Side-chain changes in a minibinder against a HEAT repeat protein

The target was a HEAT repeat domain-containing protein from Kitasatospora cineracea: MVWSETTRAVAERRIPAGHHTSAGHHTGWDFAAALRDRSDPRERYFGAEVLRTVHFSAEVDGDQHGDDNPFDAPLVDLFLPWLAAEPDHRVILALTAGLGAARDRRAAEPLRALTRHPDRRVRTAARTGLAGRG

The starting design was a 63-residue minibinder: MMTAEEIKKELKKKKSKKEVEDFLKEVAGKNDYKDILEVLHDFIGSDEDIEIYKTIIVIALSR

The site was mostly helical. The target offered nonpolar side chains at Phe31, Leu35, Phe46 and Val50, and more at Val10, Val54 and Phe56. Its polar residues included His25 and Thr27, and its charged ones Arg14, Arg42, Glu49 and Arg90. All structures and binding effects here were computed, and it would take experiments to confirm them.

1. H41L replaced a histidine in binder helix 3 whose contacts were unknown, since the starting design had no reliable placement on the target. By the model's reckoning, the variant was a stronger binder. Leu41 lay against target Phe31, Leu35, Glu43 and Phe46, a largely greasy patch that probably suited leucine better than a polar ring. This variant became the parent sequence.

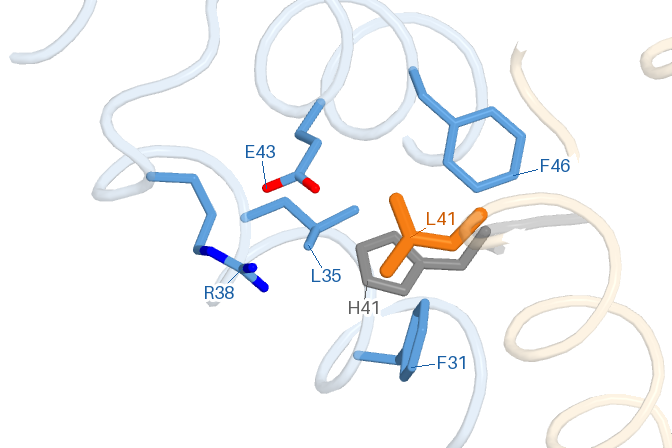
H41L near target Phe31, Leu35, Glu43 and Phe46, with the old side chain gray, the new one orange and target residues blue. Here and below, any dashes link polar atoms that lie close in one sampled model; the text counts only contacts that most of the models share.

2. K54S removed a helix 4 lysine that formed a salt bridge with target Glu49, close to the like charge of target Arg52. Were it adopted, the target would be held far more weakly, the model predicted. No dependable placement emerged, suggesting that the bridge outweighed any repulsion.

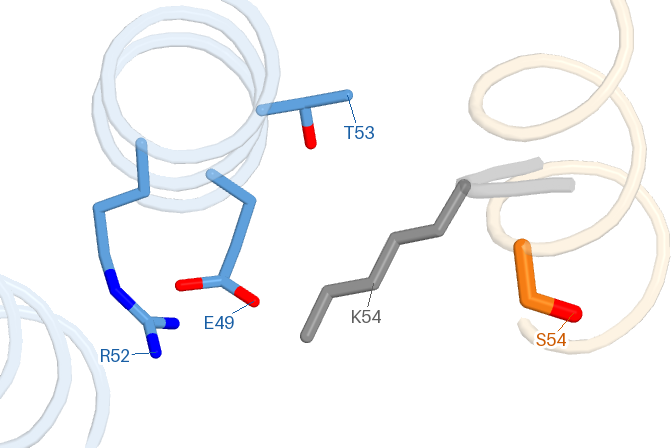
K54S overlaid on the parent pose, with target Glu49, Arg52 and Thr53.

3. L61Y enlarged a helix 4 leucine that touched target His25 and Val54. Predicted affinity decreased relative to the parent sequence. The binding geometry became uncertain, perhaps because tyrosine was too bulky there.

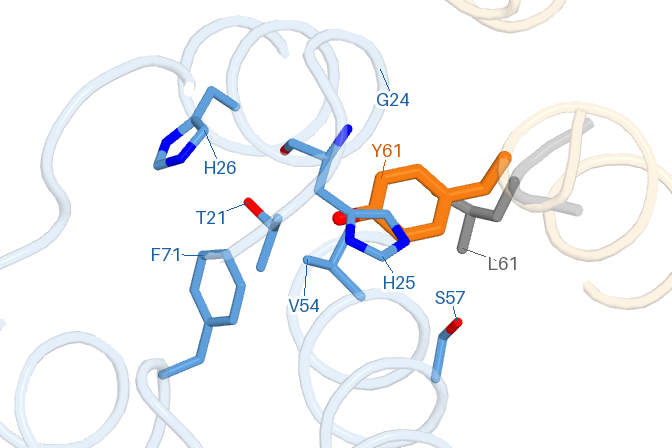
L61Y overlaid on the parent pose, near target His25, Val54 and Ser57.

4. Y53R replaced a helix 4 tyrosine resting against target Phe46. The change was worth a look because it greatly impaired modelled binding. The binder could no longer be placed reliably; a charged side chain was probably a poor substitute for an aromatic ring beside phenylalanine.

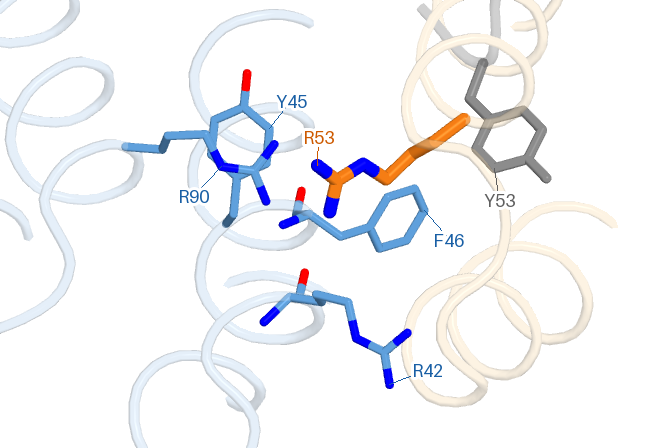
Y53R overlaid on the parent pose, with target Arg42, Tyr45, Phe46 and Arg90.

5. E26K reversed a helix 2 charge with no steady target partner, while K54S again removed the bridge to target Glu49. Swapped into the parent sequence, the pair impaired predicted binding. The setback was smaller than with K54S alone, but there was no trustworthy pose to explain why.

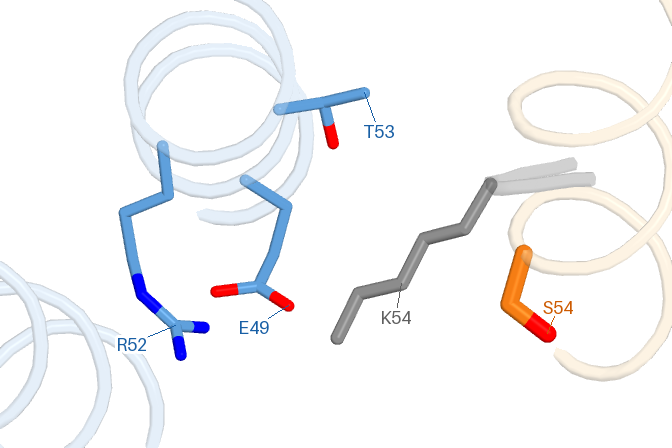
K54S overlaid on the parent pose, beside target Glu49, Arg52 and Thr53.

6. L61A shortened the leucine beside target His25 and Val54. The model rated this variant a weaker binder than the parent sequence and found no convincing placement. Taken with the tyrosine result, this suggested a need for a medium-sized nonpolar side chain.

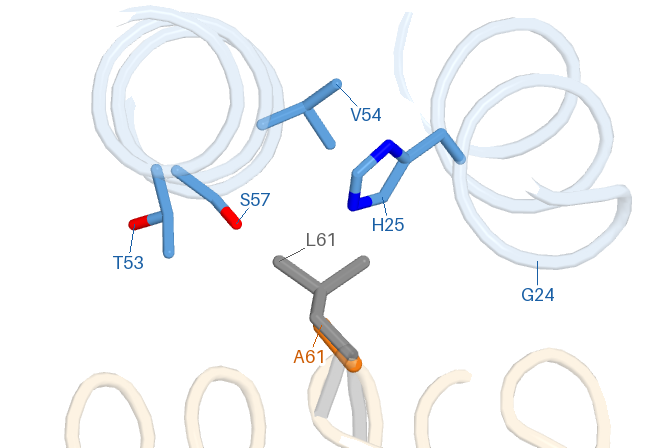
L61A overlaid on the parent pose, near target His25, Thr53 and Val54.

7. G45K changed a loop glycine that grazed target Arg42, and V58F a helix 4 valine that just reached target Thr53. With both adopted, the target was expected to be held far more tightly. Lys45 made a backbone hydrogen bond to target Arg42, and Phe58 nestled among target Thr7, Val10, Ala11, Thr53, Phe56 and Ser57. Binder Asp32 and Tyr33 gained hydrogen bonds to target Thr27 and the His25 backbone, respectively, while binder Leu40 and Leu41 left target Phe46. The new ring plausibly filled a hollow, but neither change was tested alone. Both entered the parent sequence.

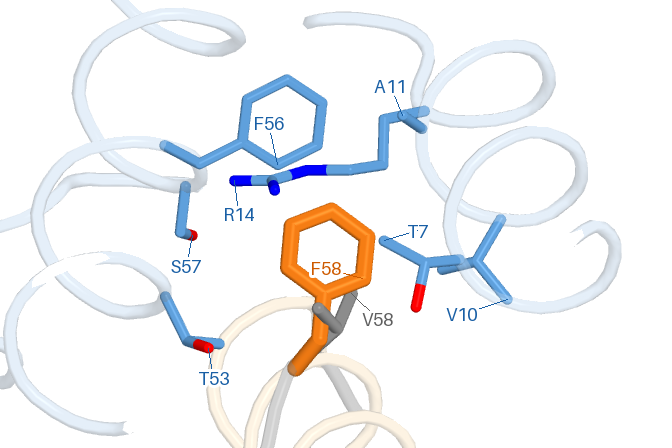
V58F, with the old binder overlaid on the new pose, among target Thr7, Val10, Ala11, Thr53 and Phe56.

8. D32P and R63Q altered loop residues: Asp32 hydrogen-bonded to target Thr27, and Arg63 made a backbone hydrogen bond to target His20. Computed affinity fell sharply from that of the parent sequence. Neither new residue kept a steady contact, and binder Tyr33 lost its bonds to target His25 and Gly28. Proline may have disturbed its neighbour, though the two changes could not be separated.

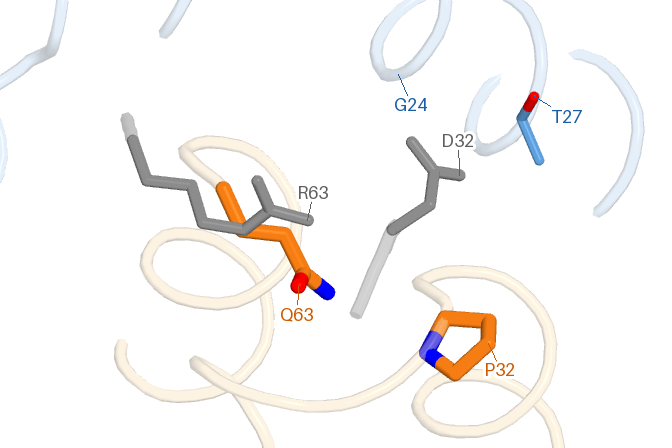
The D32P and R63Q variant, with target Gly24 and Thr27.

9. Y33L replaced a helix 3 tyrosine that hydrogen-bonded to the target backbone at His25, Gly28 and Trp29 and touched target Val54. It merited attention because it impaired predicted binding. Leu33 touched only target Gly24 and Gly28, and binder Asp32 and Lys34 let go of target Thr27. Leucine's shorter reach and lack of a hydroxyl were the likely causes.

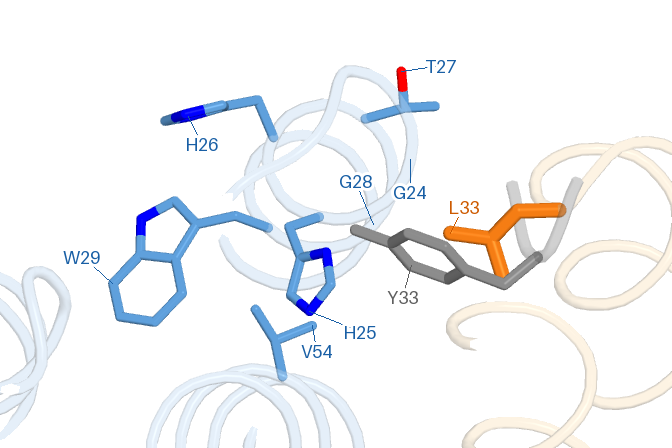
Y33L beside target Gly24, His25, Gly28, Trp29 and Val54.

10. S62D changed a helix 4 serine hydrogen-bonded to target Arg14. Placed in the parent sequence, it severely weakened modelled binding. Although aspartate can pair with arginine, Asp62 found no steady partner, and the bonds to target Thr27 and His25 disappeared too. Geometry apparently mattered more than opposite charge.

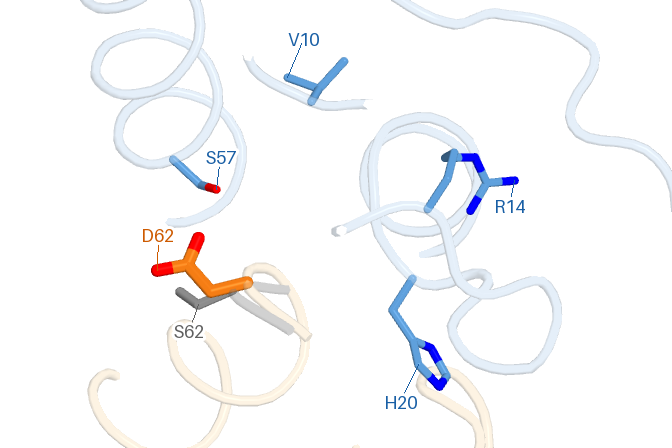
S62D with target Val10, Arg14, His20 and Ser57.

11. I44Y and K45I changed adjacent loop residues, the first touching target Arg42 and Phe46, the second making the backbone bond to Arg42. By the model's estimate, the variant was a far weaker binder than the parent sequence. Tyr44 kept the old contacts and added target Tyr45 and a hydrogen bond to target Arg90, while Ile45 leaned on target Arg42 and Glu43 without the backbone bond. The binder shifted and lost its bonds to target Thr27 and His25, which may have outweighed the local gains.

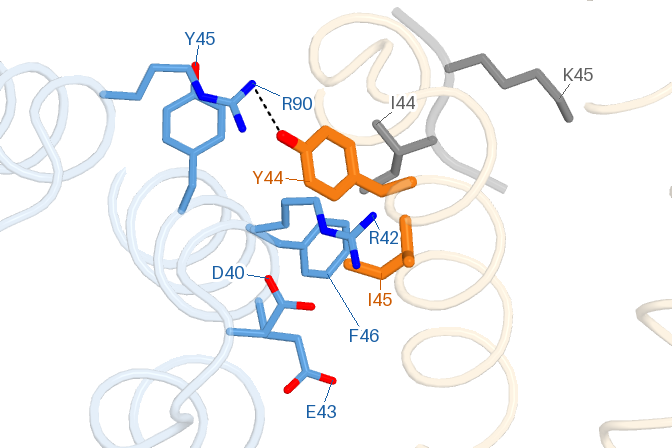
I44Y and K45I, with the old binder overlaid on the new pose, near target Arg42, Glu43, Tyr45, Phe46 and Arg90.

12. D32P removed the aspartate bonded to target Thr27, and L37M replaced a helix 3 leucine seated among target Gly28, Phe31, Ala32, Phe46 and Val50. Adopting both was predicted to loosen the hold on the target greatly. No reliable pose remained. Proline's rigidity, methionine's different shape or both could have been responsible.

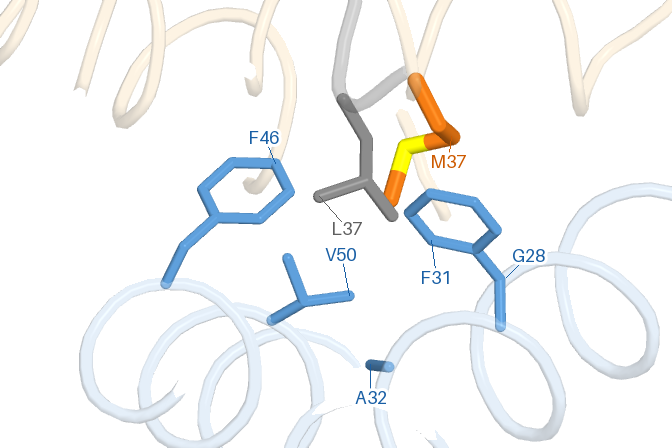
L37M with target Gly28, Phe31, Ala32, Phe46 and Val50.

13. E38S shortened a helix 3 glutamate lying against target Phe31. With the parent sequence as reference, predicted affinity dropped steeply. Ser38 only brushed the ring, and the bonds to target Thr27 and His25 were lost. Glutamate's carbon chain had probably supplied useful packing, and serine also favors helices less.

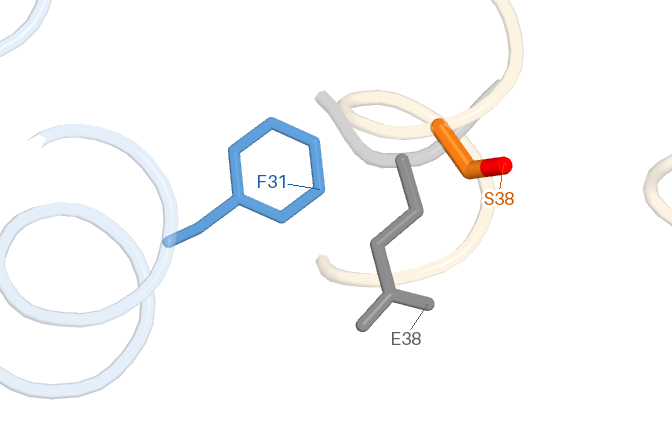
E38S beside target Phe31.

14. Y33L again removed the tyrosine bonded to the target backbone, now with T55N, at a helix 4 threonine that hydrogen-bonded to target Ser4 and touched target Thr6. The pair deserved a look because it greatly impaired computed binding. The pose moved, Leu33 touched only target Gly24, and Asn55 had no lasting contact. Since Y33L alone cost less, the threonine probably contributed as well.

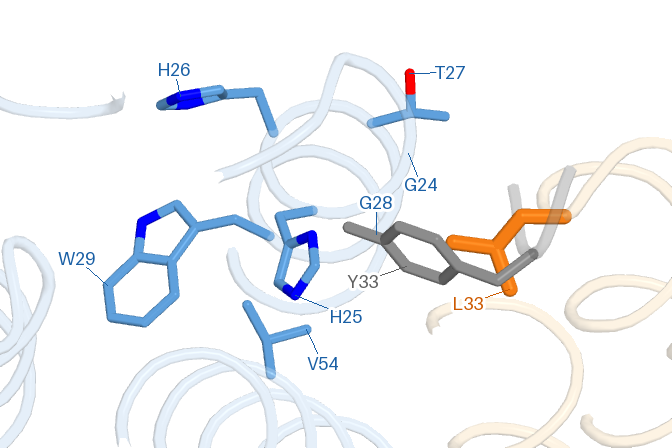
Y33L with target Gly24, His25, Thr27, Gly28 and Trp29.

15. S46D put a negative charge on a loop position in faint contact with target Arg42. Introduced into the parent sequence, it sharply reduced predicted binding. Asp46 made no steady contact, even with that arginine, and the bonds to target Thr27 and His25 were lost. The slight original contact did not explain so large an effect.

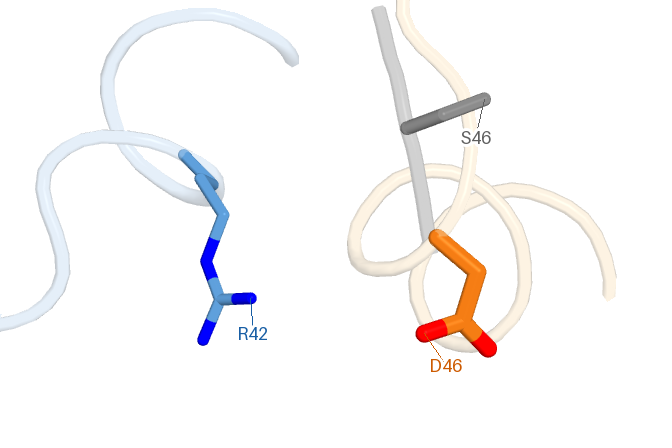
S46D beside target Arg42.

16. S46V replaced the same serine, at the edge of target Arg42, with a branched nonpolar residue. The model judged the variant a far weaker binder than the parent sequence. Val46 found no steady partner, and the binder shifted, losing the same bonds. Both results suggested that serine helped shape the binder's own loop.

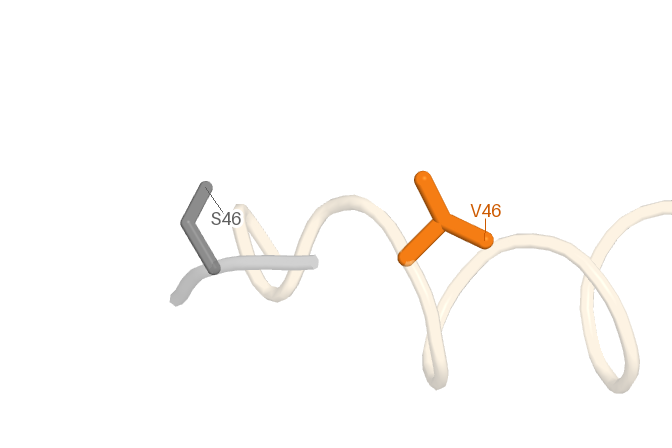
S46V, with the old binder overlaid on the new pose and no target residue close enough to draw.

17. F58M removed the ring lodged among target Val10, Phe56 and their neighbours, while L61E replaced the leucine touching target His25, Thr53, Val54 and Ser57. Were both adopted, the expected hold on the target would be far weaker. Met58 kept only target Phe56, and Glu61 only target Val54. Lost nonpolar packing was the likely cause, though each change's share was unknown.

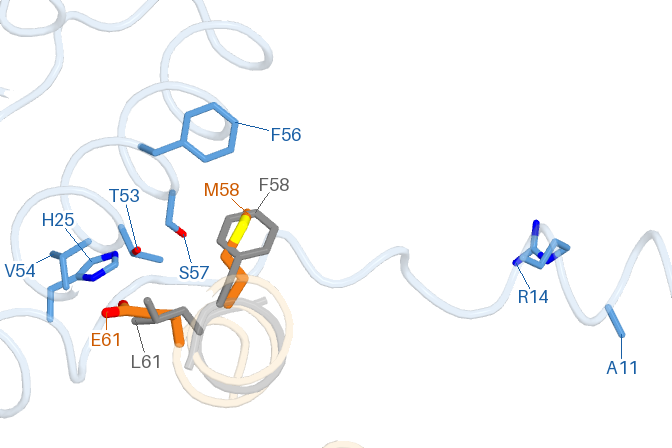
F58M and L61E with target Ala11, His25, Thr53, Val54, Phe56 and Ser57.

The best design overall was variant 7, carrying H41L, G45K and V58F. It had a confidently modelled interface and was predicted to bind far better than the start.

Its sequence was: MMTAEEIKKELKKKKSKKEVEDFLKEVAGKNDYKDILEVLLDFIKSDEDIEIYKTIIFIALSR

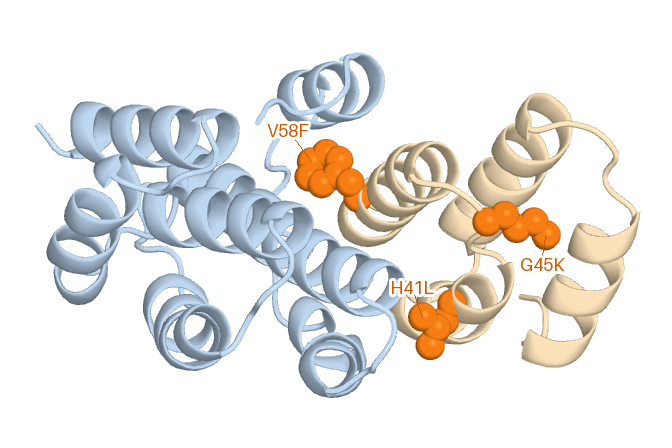
The final complex, with the target pale blue, the binder pale orange and side chains that differ from the start as orange spheres.

The predictions favored a nonpolar face on binder helices 3 and 4. Leucines at 37 and 41 and the long side chain of Glu38 covered the patch around target Phe31, and aromatic Tyr53 met target Phe46. A large ring at 58 and a medium-sized leucine at 61 fitted around target Thr53 and Ser57. The evidence for positions 37 and 58 came only from paired changes.

Around that face, they favored precise polar partners: binder Tyr33 for the target backbone near His25, Lys54 for target Glu49 and a small, neutral Ser62 for target Arg14. Paired changes also supported Asp32 for target Thr27, Lys45 for target Arg42 and Thr55 for target Ser4. The predictions argued against resizing binder Leu61, replacing Ser46 or adding aspartate merely because a target arginine lay nearby, and both variants with proline at 32 fared badly. Even distant changes often cost the hydrogen bonds to target Thr27 and His25, so the predictions favored keeping the whole interface seated over adding a local contact.